# Substitutions in a minibinder against an AbiEii/AbiGii toxin

The target was a bacterial nucleotidyl transferase of the AbiEii/AbiGii toxin family.

Target sequence: MKNTLKVINELREKGLIKDYAIGGGIGTLRWVEPFFTRDLDIFIILAQESKDKKLINLSPIYDYLKSKGYNEWIGQWLIIEGIPVEFIPAFGLAKESVENAIETNFEGVKTKVMTPEYLISLLLKASRDKDKIKIKMLLEQTRIDMEKLKALLTKYNLNDAFKGFINKT

Starting binder: MSELLDKQIEELSKMSEEEIRKFLTENKPGQVTKKSKEAIDYIVSLIKADVEKAKKILSEIVKKYKIDPDTVNIGGYILYSLYPQ

Predicted structure:
Amino acid sequence: MKNTLKVINELREKGLIKDYAIGGGIGTLRWVEPFFTRDLDIFIILAQESKDKKLINLSPIYDYLKSKGYNEWIGQWLIIEGIPVEFIPAFGLAKESVENAIETNFEGVKTKVMTPEYLISLLLKASRDKDKIKIKMLLEQTRIDMEKLKALLTKYNLNDAFKGFINKT
Amino acid sequence: MSELLDKQIEELSKMSEEEIRKFLTENKPGQVTKKSKEAIDYIVSLIKADVEKAKKILSEIVKKYKIDPDTVNIGGYILYSLYPQ
């Protein structure tokens, strides 16, 4: 994963993305006891800041990576230094999650990881059954700022999703 | 409701079929396959025939596959129709 993150950081250094953060399974692993996960979810803020009249265009990122020898795909995942990577353009809650991510080190490589409150909120918004265990682990194993979480749930209309999750677990 | 998706569909509707096809092909994750080409052709025909119907149909796909509408791009539709999350 060290070399994979170096490649991701190069995208930011070259201005192909404005910023990024690790979310999903790998992002959750920063905060909780280990569980199996395969893919690296990279939430990106695009360098282009126009929000309403322009297409979301990931091809410059894919083209750069192809020029560096990264062109092996397994489904939606691009294999970068042996790690399946998905690039996810981030708007709304996801963009806020990237903007509020914390810096951390992984094997000497600087990276950014989403905080537990944002990880919970994003996992709730996607509402996938496979993500329920990650939400449970984050709630049980981290010190959640409940005022922050409640504010996010209200801001992004996730109170019903959270209620549904609690009632089922 | 995916405001992000709706805006992308509106921008694509201003382009020629060839331009839309090229954009979708280049912007999609994954390898180009027979199925991905068929999905692209469907999306192109839908957008050029009726923009409002395209928005409705594509929005239902985002809902069906439980995709955060604030992380979807139009190339992602092709992905989600081929590789459900």

All structures and binding changes described here came from computational predictions of each variant's interface, not from measurements.

## 1. K66M/V72A

Both substitutions lay in a binder loop, where K66 packed on target R128 and hydrogen-bonded to it through the backbone, and V72 grazed target I56. The variant severely underperformed the starting design in silico and had no reliable pose. Methionine can make the same backbone bond, so the contacts offered no clear explanation.

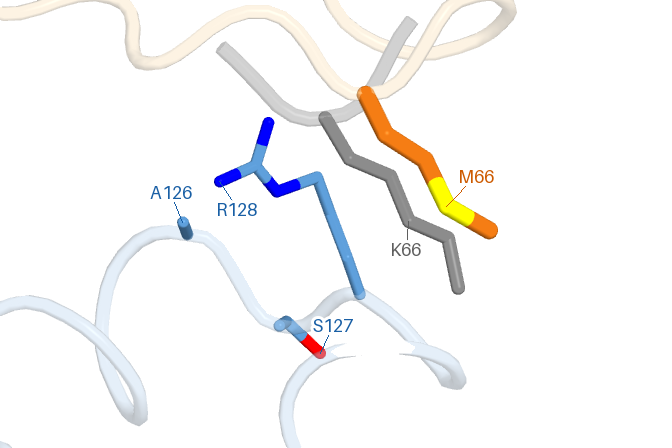
K66M near target A126, S127 and R128, with the old side chain in gray, the new in orange and target residues in blue. In every panel, a dashed line is a polar contact in that particular model; some don't hold up in repeat predictions, and the text doesn't count them.

## 2. E11Q/K28N/D70R/L79I

Binder loop residue D70 formed a salt bridge with target K125, packed on F91 and shared a backbone hydrogen bond with it. E11, in helix 1, lay against target K53 and L55, K28 brushed target Y62, and L79 had no consistent contact. The calculation strongly disfavored the set, and the starting design remained the current lead. No dependable pose emerged, but arginine beside K125 would plausibly replace attraction with repulsion.

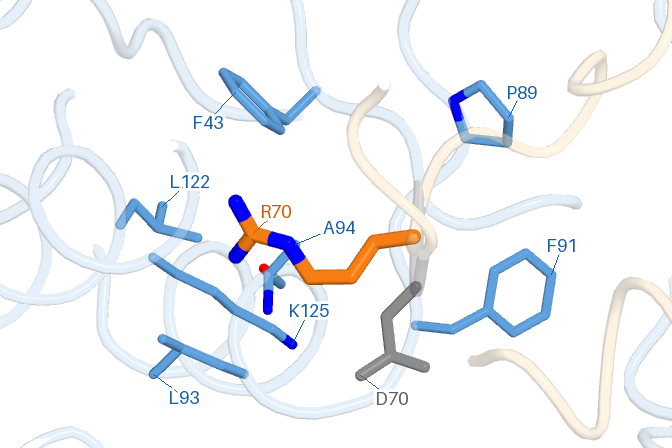
D70R overlaid on the earlier pose, near target F91, L93 and K125.

## 3. E26Q/G30W/Q85Y

In the binder, E26 of helix 2 lightly touched target S59 and Y62, loop residue G30 skimmed target W73 and G75, and Q85 made no lasting contact. These substitutions were predicted to diminish binding sharply and were dropped. The pose was uncertain; tryptophan may have crowded a loop suited to glycine.

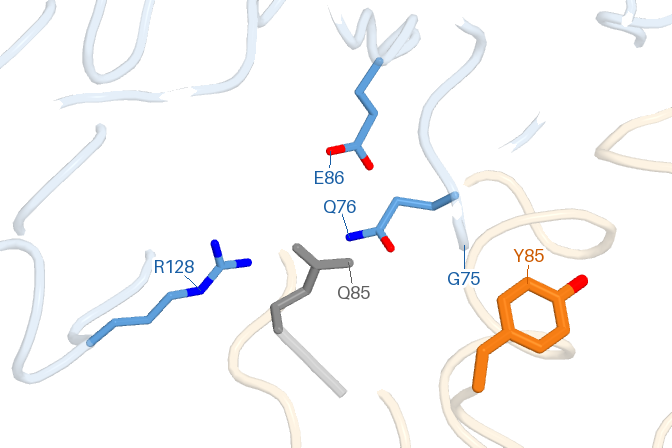
Q85Y overlaid on the earlier pose, near target G75, Q76, E86 and R128.

## 4. P29A/Y77R/Y80Q

Binder loop residue P29 rested on target W73 and Q76, while neither helix 5 tyrosine engaged the target steadily. The variant outperformed the starting design in silico and became the current lead.

A29 kept the proline's contacts, Q80 reached target Q76, and R77 formed a salt bridge with E86 on a target strand. That charge pair was a likely contributor, despite the nearby positive charge of target R128. Elsewhere, binder N27 moved a hydrogen bond from the target's I56 backbone to N57, and binder Q8 left target L55.

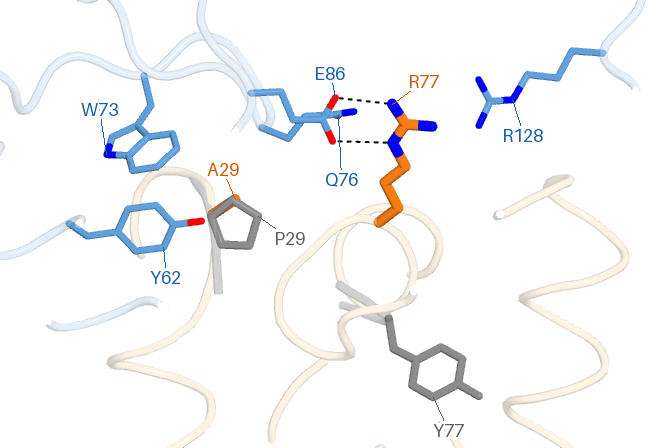
P29A and Y77R with target W73, Q76, E86 and R128.

## 5. A29R/D68E

Both positions lay in binder loops, A29 against target W73 and Q76, and D68 in a salt bridge with target K125. The pair was computed to be highly unfavorable and was not retained. R29 added a salt bridge to target E86, but E68 scarcely reached K125. The longer acid may have misplaced its charge, or R29 may have competed with binder R77 for E86.

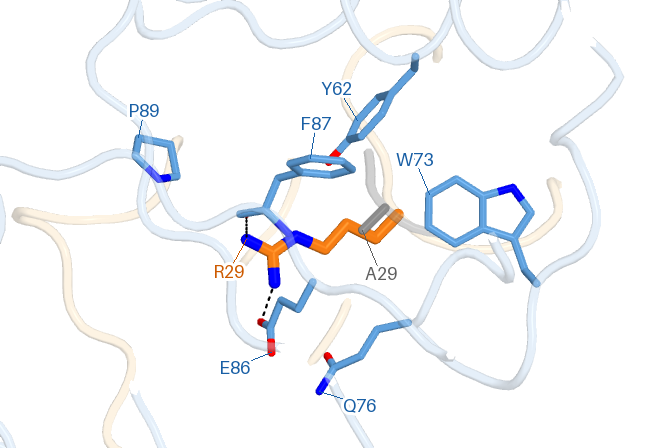
A29R with target W73, Q76 and E86.

## 6. I67L/N73F

In the binder loop preceding helix 5, I67 had no regular target contact and N73 packed on target I56. The calculation favored this variant, making it the current lead. L67 still made no steady contact, whereas F73 lay against target I56, L58 and P89. Covering this nonpolar patch with an aromatic ring probably outweighed the lost packing of binder Q31 on target W73 and of binder D70 on target G92.

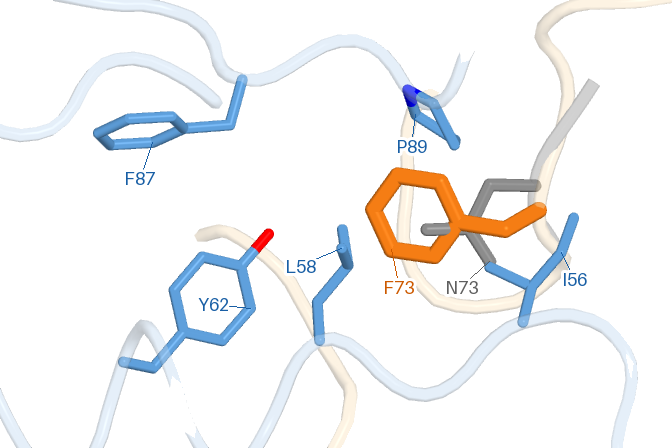
N73F with target I56, L58 and P89.

## 7. L4F/Q8W/R77H/Q85H

Binder helix 1 residues L4 and Q8 both touched target I56, with L4 also meeting F91. Binder R77 paired with target E86, and Q85 grazed target G75. The substitutions were predicted to be very harmful, leaving the lead unchanged. No trustworthy pose was found. Mostly neutral histidine would weaken the charge pair, and the two larger rings may not have fitted around I56.

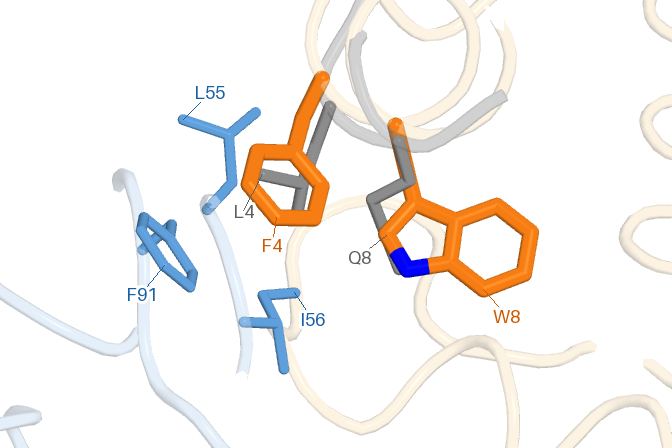
L4F and Q8W overlaid on the earlier pose, near target L55, I56 and F91.

## 8. E11Y/E26H/A29T/D70Y

Binder E11 lay on target K53, E26 skimmed S59 and Y62, A29 met W73 and Q76, and D70 engaged F91 and K125. This variant markedly underperformed in silico and was discarded. Its placement was unresolved, although tyrosine at position 70 could not have kept the salt bridge to K125.

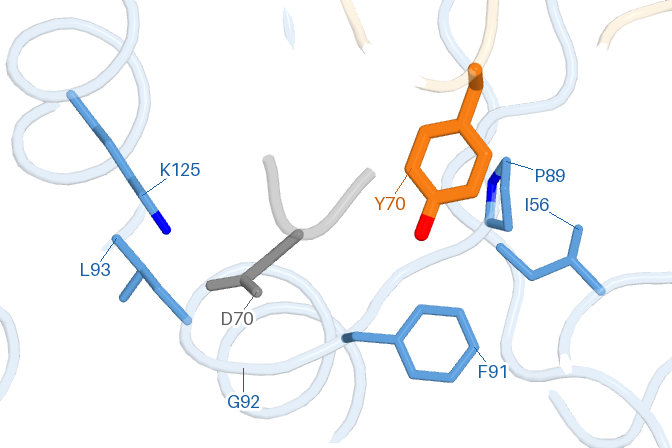
D70Y overlaid on the earlier pose, near target P89, F91 and K125.

## 9. K66D/D70S

Within one binder loop, K66 packed on target R128 and D70 held target F91 and K125. A steep loss of binding was predicted, and the lead stood.

D66 still touched R128, but formed no salt bridge. S70 touched K125 without the charge pair or the F91 contacts, and the unchanged binder D68 also lost K125. New contacts from binder Q31 and R77 did not compensate, suggesting that the loop depended on its aspartates gripping this lysine.

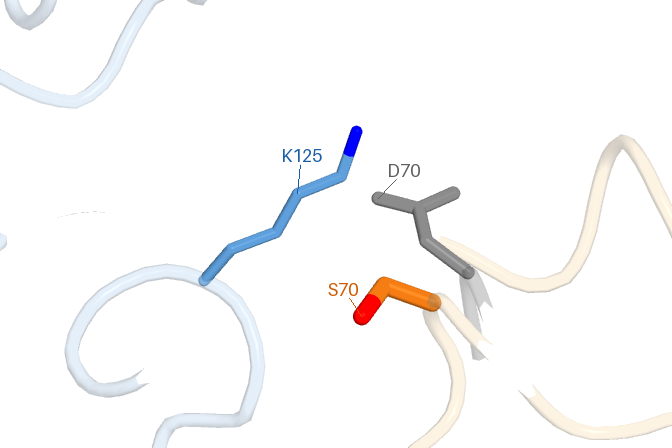
D70S and target K125, with the old binder overlaid on the new pose.

## 10. F23W/E26I/A29V/Q80S

Binder F23, in helix 2, packed on target N57, and A29 on target W73 and Q76. E26 lightly met target S59 and Y62, as Q80 did G75 and Q76. The combination was heavily disfavored by the calculation and was set aside. Extra bulk at 23 or branching at 29 may have interfered, but without a credible pose the cause stayed open.

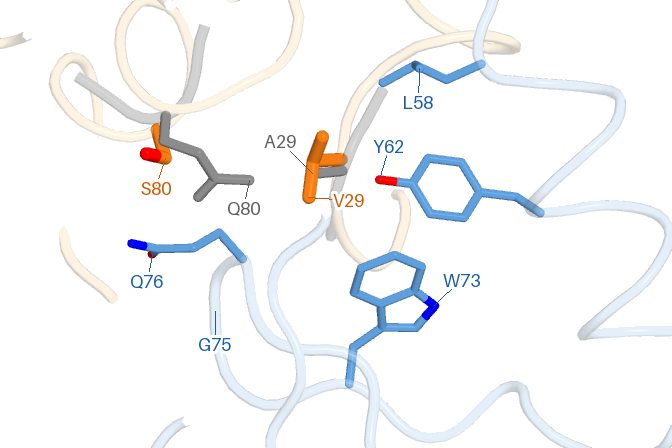
A29V and Q80S near target W73, G75 and Q76.

## 11. K28R/D68Q

In the binder's loops, K28 grazed target Y62 and D68 paired with target K125. The variant was computed to be much less favorable than the current lead, which was kept. R28 only brushed target Y62 and W73. Q68 still packed on K125 and hydrogen-bonded to the target's L122 backbone, and binder Q31, D70 and T71 gained contacts. As with D68E, however, the salt bridge disappeared, pointing to a need for both the charge and the short reach of aspartate.

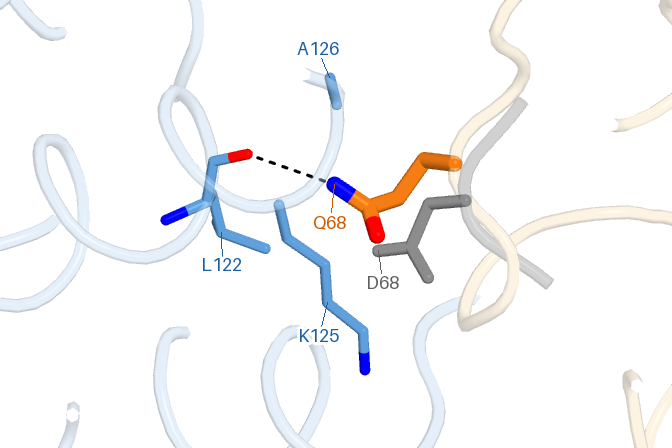
D68Q with target L122, K125 and A126.

## 12. E11K/A29G/Q31K/R77D

Binder E11 touched target K53, A29 rested on W73 and Q76, Q31 skimmed N71 and W73, and R77 paired with E86. The substitutions were predicted to diminish binding greatly and were not adopted. Although the pose was indeterminate, both charge reversals could have caused repulsion, K11 with target K53 and D77 with target E86.

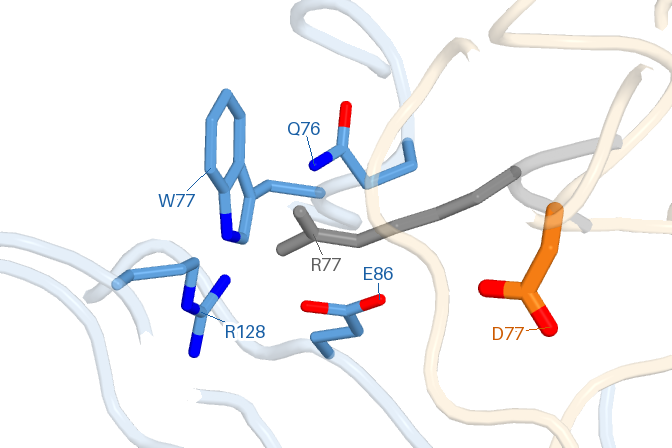
R77D overlaid on the earlier pose, near target Q76, E86 and R128.

## 13. T25I/E26K/Q31N/Y65E

Binder T25 (helix 2) and Y65 (helix 4) lacked steady target contacts, while E26 brushed target S59 and Y62, and Q31 grazed N71 and W73. Together the substitutions were predicted to boost binding, and the variant became the current lead. K26 packed on target S59, and binder R77 gained packing on target Q76; the other substituted positions kept their slight or absent contacts. These modest changes did not clearly explain the gain.

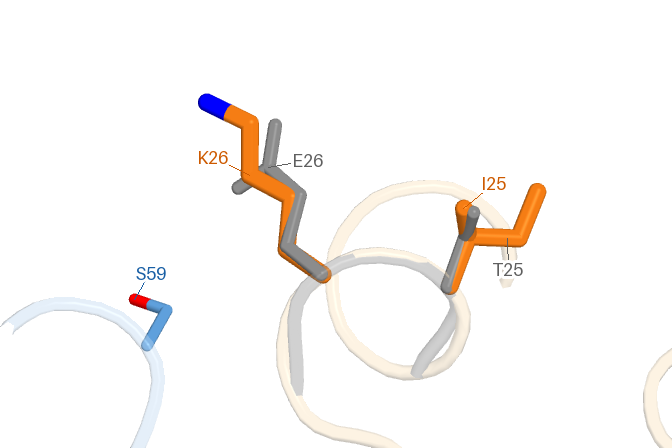
E26K and T25I, with target S59.

## 14. L12V/N27S/F73W

Binder L12, in helix 1, packed on target L55. N27, in helix 2, lay on target N57 and hydrogen-bonded to the backbone of L58 and S59, while F73 covered target I56, L58 and P89. The calculation ranked this variant far below the lead, which was retained. No convincing pose resulted. Valine and serine may have been too short for their partners, or tryptophan too large for the patch.

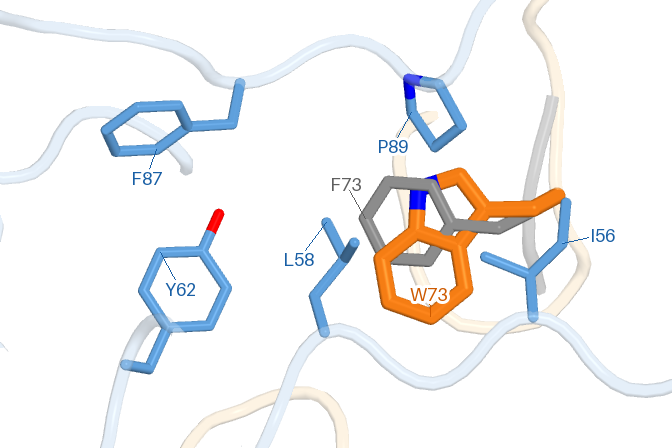
F73W near target I56, L58 and P89.

## 15. F23I/N27K/R77D

On binder helix 2, F23 packed on target L55 and N57, and N27 bonded to the target's L58 and S59 backbone. R77 met target Q76 and E86. The set was predicted to be severely harmful and was rejected. With no reliable pose, the reasons were tentative: lysine lacks asparagine's hydrogen-bond acceptor, and D77 would again face an acid.

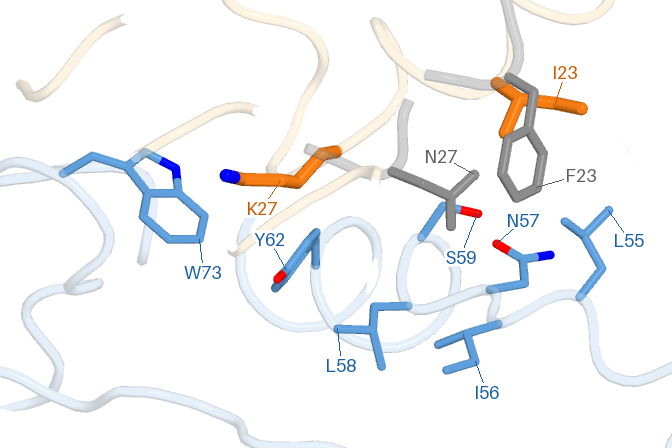
N27K and F23I overlaid on the earlier pose, near target L55, N57, L58 and S59.

## The resulting design and the target's preferences

Variant 13 was the best overall, carrying T25I/E26K/P29A/Q31N/Y65E/I67L/N73F/Y77R/Y80Q. It far outperformed the starting design in silico, and its interface was predicted with confidence.

Final binder: MSELLDKQIEELSKMSEEEIRKFLIKNKAGNVTKKSKEAIDYIVSLIKADVEKAKKILSEIVKKEKLDPDTVFIGGRILQSLYPQ

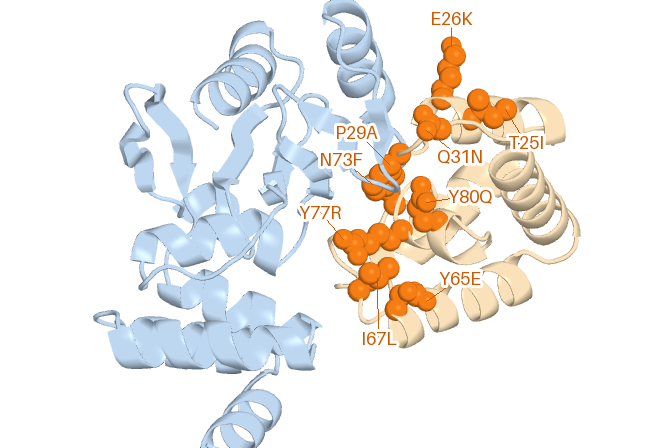
The final complex, with the target in pale blue, the binder in pale orange and side chains differing from the start as orange spheres.

No substitution was tested alone, so the preferences at each position were inferred. The predictions favored aspartates at binder positions 68 and 70 beside target K125, phenylalanine at 73 on the target's I56, L58 and P89 patch, and arginine at 77 opposite target E86. The favored designs also kept binder L4, L12 and F23 as nonpolar cover for target L55, I56 and F91, N27 as a partner for the target backbone, and K66 against target R128. Compact alanine at 29 suited target W73 and Q76.

The predictions argued most consistently against replacing either aspartate, even with glutamate at 68, and against removing the positive charge at 77. Larger aromatics at 4, 8, 23, 30 and 73 appeared only in disfavored variants, and extra contacts elsewhere never made up for a lost salt bridge to target K125.